Researcher: A tyrosine stands out from one helix of the target, a bacterial HEAT repeat domain-containing protein, in a site that also holds phenylalanines and a cluster of glutamates.

The target is: MIRYFCPSCWAEVSKTEKICPYCKESIEKWDEKSFVEKLISSLTHSERSIVYRACYILGERREKTAVELLIHLLNSTNDHFLKEEIVEALGKIGDERALPVLINELLNNPSFLVRGKAATALENFKGSKEVIEALKRAMGDCSRYVKESALKSLDKLRSR

The starting minibinder is: MDELAELAIRNPRYVDEALEEIVELFEDRGDHERARRIFRRLRRELKDEEAEIKLSRFHRKVIRNYPELFRVLFQ

Modeller: That is the target's Tyr52. Every structure and binding effect here is computed, with nothing measured. Replacements are always in the binder, and the residues they touch are the target's. Each design is built on and compared with the incumbent, the best so far.

Researcher: Take Glu49→Asp, Glu52→Arg, Ile53→Leu and Glu68→Ser. Glu49 hydrogen-bonds to Ser143 and the Tyr145 backbone, Glu52 and Ile53 touch Phe112, and Glu68 meets Tyr22. Does this do anything to binding at all?

Modeller: Yes, it is predicted to weaken it. Asp49 loses both hydrogen bonds, probably because it is shorter, and Leu53 leaves Phe112, though neither can be blamed alone.

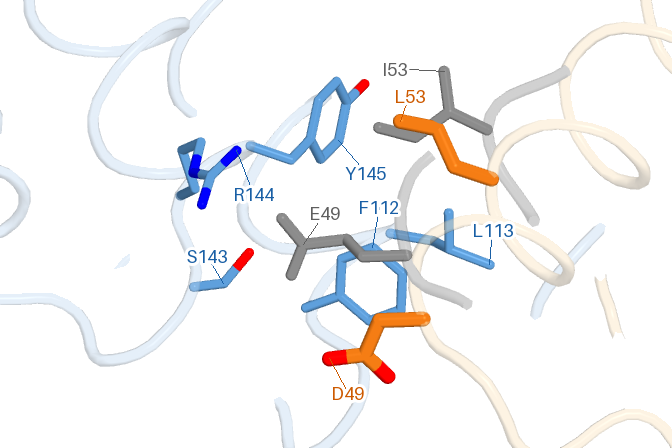
Ile53→Leu and Glu49→Asp near target Phe112, Ser143 and Tyr145, with old side chains gray, new ones orange and target residues blue. These views use one predicted model apiece and draw its polar contacts as dashes; some don't hold up in repeat predictions, and the text doesn't count them.

Researcher: Phe70 rests against Ser49. Will Phe70→Ala let the binder engage the target more strongly?

Modeller: Yes, more strongly in the model, and this becomes the incumbent. Ala70 only grazes Ser49, while binder Arg43 gains a salt bridge to Asp79 and binder Leu55 reaches Phe81. Removing the ring may let the helices settle differently.

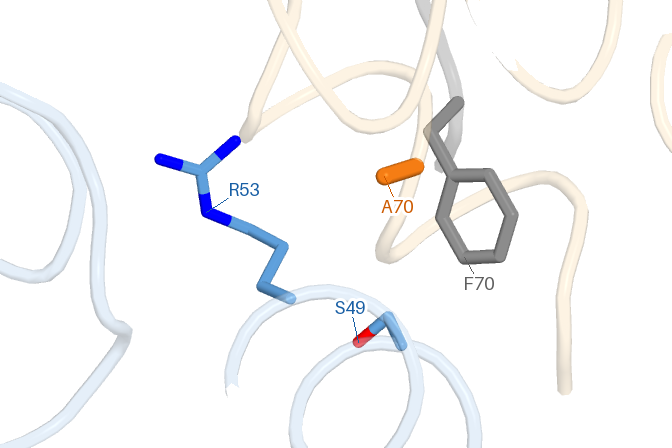
Phe70→Ala near target Ser49 and Arg53.

Researcher: Pro67 lies against Ala11 and Tyr22. Does Pro67→Val help or hurt?

Modeller: Neither, by prediction, so proline stays. Valine keeps Ala11 and trades Tyr22 for Cys9 and Arg53, apparently an even exchange.

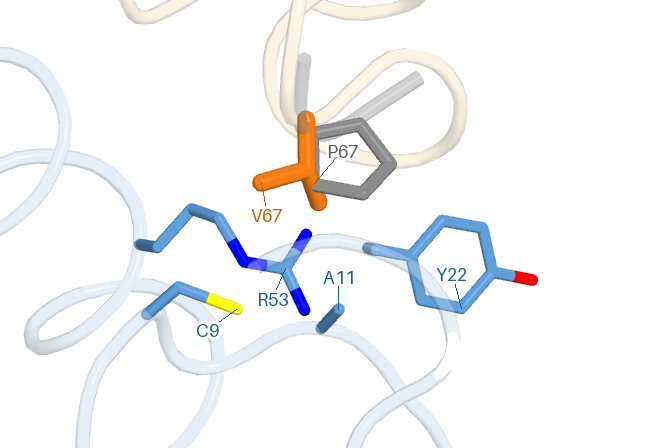
Pro67→Val near target Cys9, Ala11, Tyr22 and Arg53.

Researcher: Arg43 pairs with Asp79, Glu52 touches Phe112, Ser56 hydrogen-bonds to Glu84, and Phe74 meets Ser49 and Tyr52. Do Arg43→Leu, Glu52→Pro, Ser56→Ile and Phe74→Arg affect binding?

Modeller: Yes, they greatly weaken predicted binding, and the binder can no longer be placed reliably. Proline may disrupt its helix, and isoleucine lacks serine's hydroxyl, but those are inferences about a combined change.

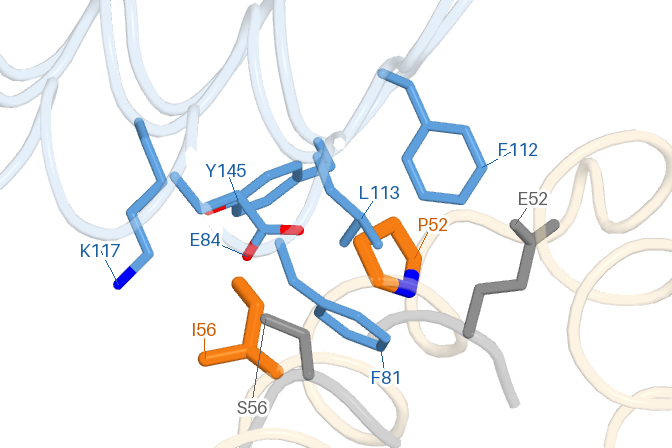
Ser56→Ile and Glu52→Pro near target Glu84, Phe112 and Leu113.

Researcher: His59 and Ile63 touch Tyr52, Arg64 pairs with Glu85 and Glu88, and Pro67 meets Ala11 and Tyr22. Will His59→Glu, Ile63→Asp, Arg64→Tyr and Pro67→Glu make it engage more strongly?

Modeller: No, far less strongly, as computed, with no trustworthy arrangement to inspect. Adding acids while removing a positive charge plausibly makes the target's glutamate cluster repel the binder.

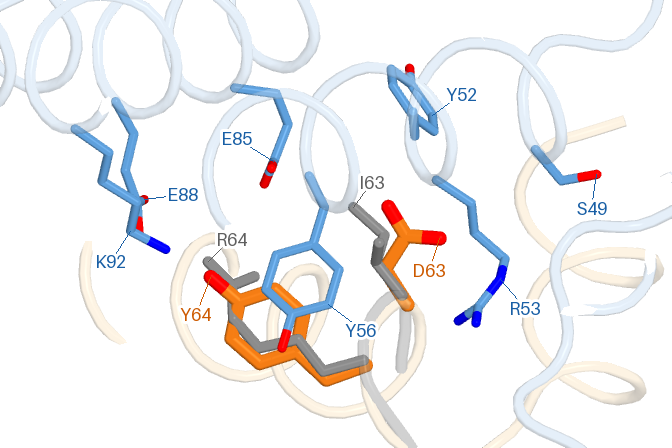
Arg64→Tyr and Ile63→Asp, laid onto the earlier design's pose, near target Tyr52, Glu85 and Glu88.

Researcher: His59 sits against Tyr52 and Phe81. Does His59→Phe help or hurt?

Modeller: Neither, in the model. Phenylalanine touches the same rings, suggesting that a more hydrophobic side chain adds little here.

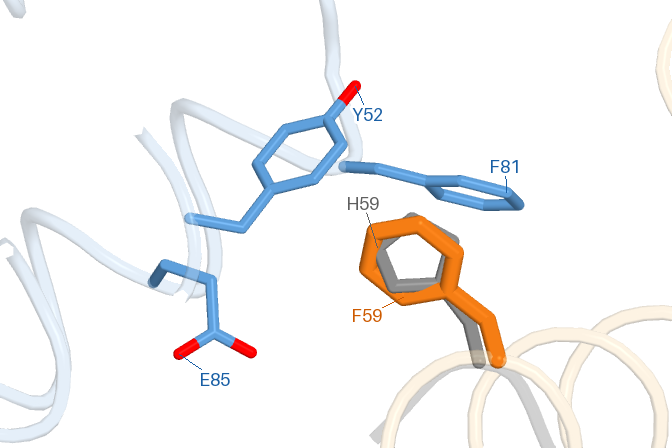
His59→Phe near target Tyr52, Phe81 and Glu85.

Researcher: Consider Arg34→Glu, His59→Tyr, Ile63→Met and Glu68→Asp. Arg34 has no lasting contact, His59 touches those rings, Ile63 meets Tyr52, Arg53 and Glu85, and Glu68 meets Tyr22. Does binding change at all?

Modeller: Not really, the prediction is neutral. Tyr59 adds a hydrogen bond to Arg48, and Met63 lies along Arg48, Ser49 and Tyr52. Binder Arg43 loses its salt bridge, so gains and losses may cancel.

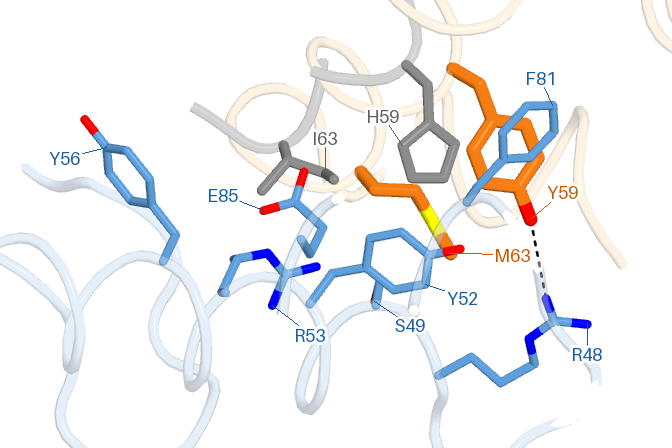
Ile63→Met and His59→Tyr near target Arg48, Ser49, Tyr52 and Phe81.

Researcher: Arg34 has no steady partner, Arg43 contacts Asp79 and Phe81, Glu52 touches Phe112, and Ala70 grazes Ser49. Will Arg34→Glu, Arg43→Glu, Glu52→Gln and Ala70→Leu let it engage more strongly?

Modeller: No, about as strongly, by prediction. Glu43 loses the Asp79 bridge, while Leu70 reaches Ser49, Tyr52 and Arg53, perhaps compensating. In this company, position 70 need not be tiny.

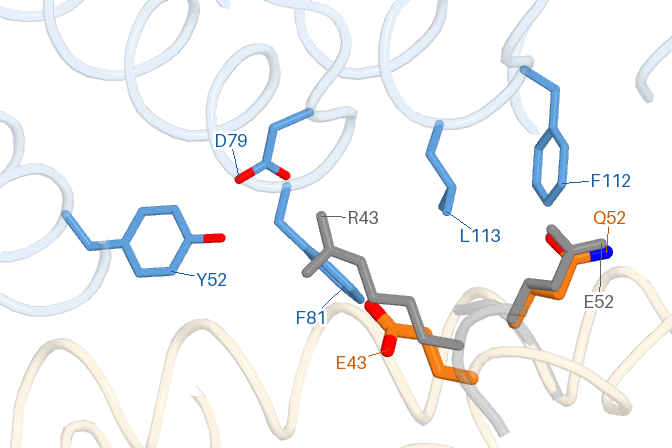
Arg43→Glu and Glu52→Gln near target Asp79, Phe81 and Phe112.

Researcher: Arg60 pairs with Glu88 but lies near the positive Lys117. Does Arg60→Glu help or hurt?

Modeller: Neither, as computed. Glu60 pairs with Lys117 but approaches Glu84 and Glu88, so either charge seems to meet both attraction and repulsion. Binder Ile63 also loses its backbone hydrogen bond to Arg53.

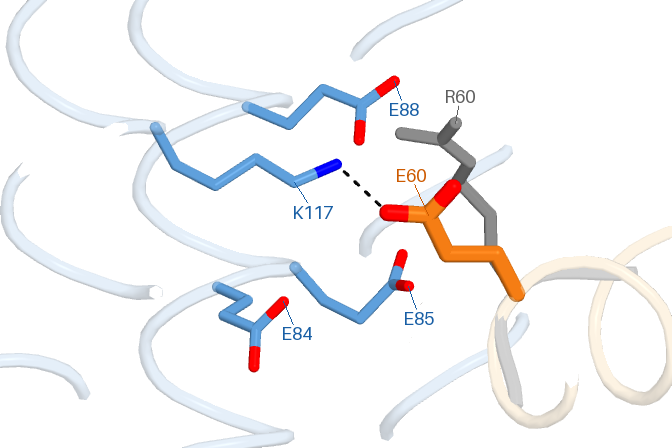
Arg60→Glu near target Glu84, Glu88 and Lys117.

Researcher: In the incumbent, Ile63 has that bond and touches Tyr52, Arg53 and Glu85. Does Ile63→Leu do anything to binding?

Modeller: Yes, it weakens modelled binding. Leucine keeps Tyr52, but its backbone bonds to Ser49 instead, and binder Arg43 and Leu55 lose their contacts. Moving the side chain's branch point appears to shift how the binder sits.

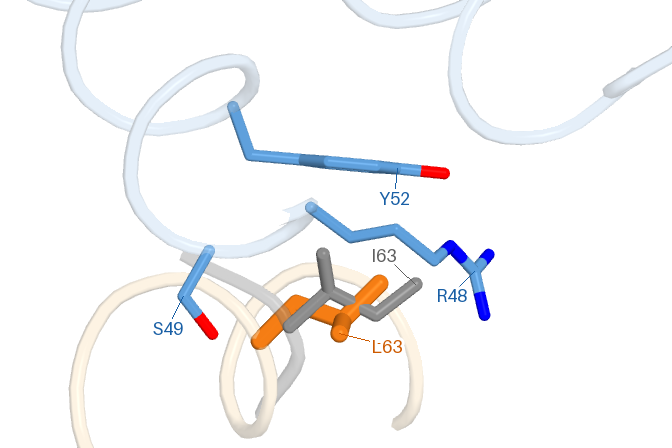
Ile63→Leu, with the old binder laid onto the new pose, near target Arg48, Ser49 and Tyr52.

Researcher: From those same isoleucine contacts, will Ile63→Arg give stronger engagement?

Modeller: No, predicted strength is about the same. Arginine keeps Tyr52 and the backbone bond to Arg53, and adds a salt bridge to Glu85. The cost of ordering a long, charged side chain may offset that gain.

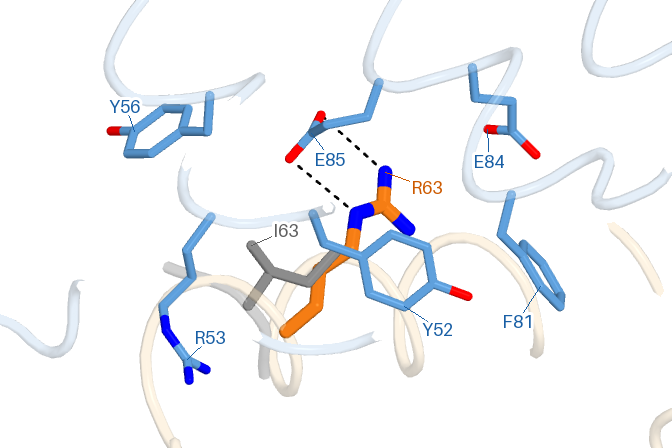
Ile63→Arg near target Tyr52, Arg53 and Glu85.

Researcher: And Ile63→Val, again starting against Tyr52, Arg53 and Glu85: does it help or hurt?

Modeller: It helps, in the prediction, and Val63 joins Ala70 in the incumbent. It keeps Tyr52, Arg53 and the backbone bond, but leaves Glu85. Valine branches close to the backbone like isoleucine, so it may preserve the seating while withdrawing a nonpolar group from a charged neighbour.

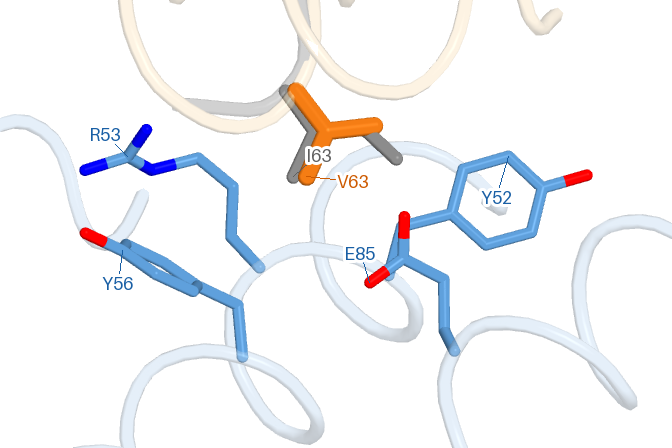
Ile63→Val near target Tyr52, Arg53 and Glu85.

Researcher: Phe39 brushes Phe81, Arg43 contacts Asp79 and Phe81, and Pro67 and Glu68 touch Tyr22. Do Phe39→Tyr, Arg43→Glu, Pro67→Ser and Glu68→Leu alter binding?

Modeller: Yes, they are expected to weaken it. The Asp79 bridge goes, Ser67 misses Tyr22, and binder Phe74 leaves Ser49. Each loss also occurs in a neutral design, so their combination may be what matters.

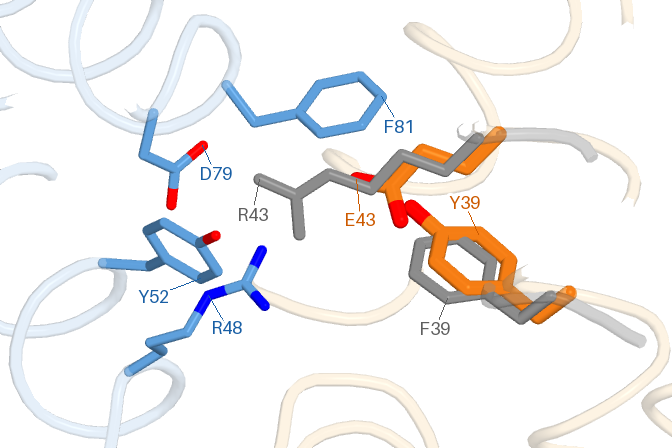
Arg43→Glu and Phe39→Tyr near target Asp79 and Phe81.

Researcher: Glu52 leans on Phe112. Will Glu52→Leu let the binder engage more strongly?

Modeller: No, about as strongly in the model. Leucine touches the same ring, and glutamate's carbon stem may already supply what that contact needs.

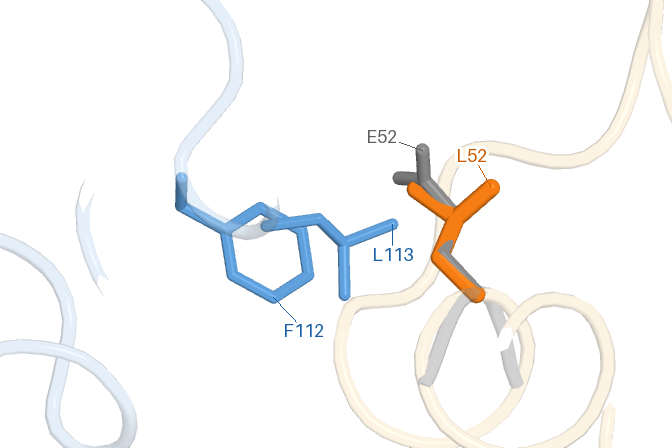
Glu52→Leu near target Phe112 and Leu113.

Researcher: Arg43 pairs with Asp79, Glu49 bonds to Ser143 and Tyr145, Arg60 pairs with Glu88, and Val63 meets Tyr52 and Arg53. Do Arg43→His, Glu49→Ile, Arg60→Phe and Val63→Arg help or hurt?

Modeller: They hurt predicted binding badly, leaving no dependable placement. Isoleucine cannot make glutamate's side-chain hydrogen bonds, and phenylalanine cannot form a salt bridge, but the cause is not isolated.

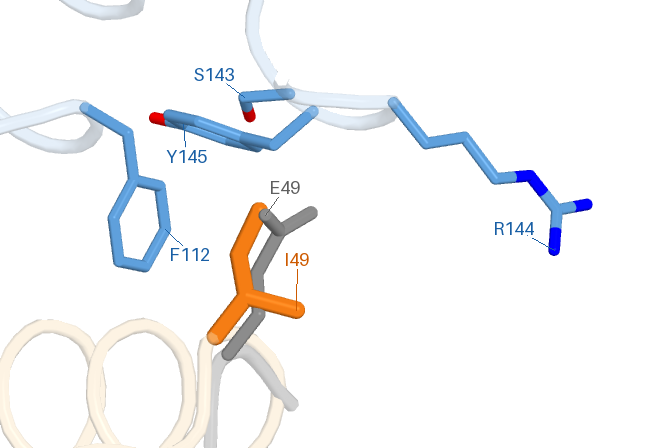
Glu49→Ile, laid onto the earlier design's pose, near target Phe112, Ser143 and Tyr145.

Researcher: Binder Met1 and His32 have no steady contacts, His59 touches Tyr52 and Phe81, and Arg60 pairs with Glu88 near Lys92 and Lys117. Do Met1→Gly, His32→Ala, His59→Asn and Arg60→Lys do anything to binding?

Modeller: Yes, they strengthen it, as computed, and all enter the incumbent. Asn59 keeps only Phe81. Lys60 touches Phe81, pairs with both Glu85 and Glu88, and is clear of Lys92. Binder Arg71 reaches Glu47, while binder Arg43 and Leu55 lose their contacts. Lysine may fit the acidic cluster better, but the credit belongs to the set.

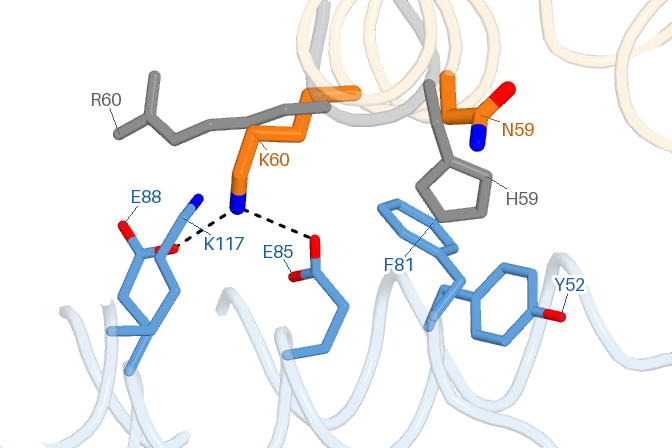
Arg60→Lys and His59→Asn near target Phe81, Glu85 and Glu88.

Researcher: Which design is best overall?

Modeller: That one, carrying Met1→Gly, His32→Ala, His59→Asn, Arg60→Lys, Ile63→Val and Phe70→Ala. It is predicted to bind far better than the start, with a confidently modelled interface.

Its sequence is: GDELAELAIRNPRYVDEALEEIVELFEDRGDAERARRIFRRLRRELKDEEAEIKLSRFNKKVVRNYPELARVLFQ

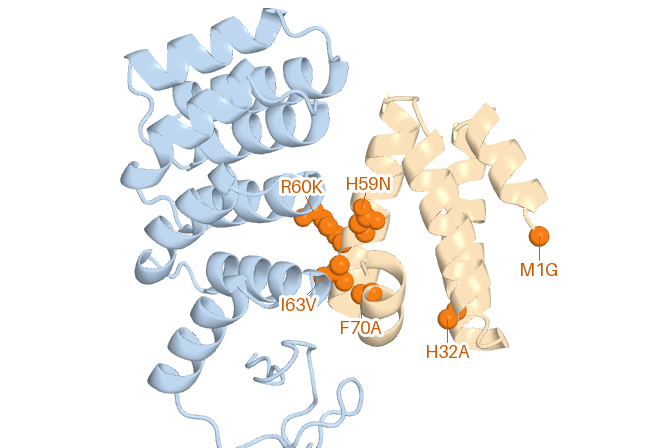
The whole final complex, with the target pale blue, the binder pale orange and side chains that differ from the start as orange spheres.

Researcher: What does this target want from a binder?

Modeller: The predictions favor one binder helix carrying most of the interface. At one end, Glu49 reaches Ser143 and the Tyr145 backbone, Ile53 covers Phe112 and Tyr145, and Ser56 offers a hydroxyl to Glu84. These look worth keeping, although they change only in groups. Further along, the best design has Lys60 facing Glu85 and Glu88, and Arg64 against Tyr56. On the next helix, Pro67 and Glu68 meet Tyr22, Arg71 pairs with Glu47, and Phe74 touches Tyr52.

The clearest preferences, each isolated by a single replacement, are a compact, beta-branched valine at binder position 63, against Tyr52 and Arg53, and alanine over phenylalanine at 70. Binder positions 52 and 59 tolerate some variety, and making them more hydrophobic brings no predicted gain.

The predictions argue against leucine at 63. Less certainly, because the evidence comes from combined replacements, they also argue against proline within the main helix, stripping the polar groups from 49 and 56, and crowding several acids opposite the target's glutamates.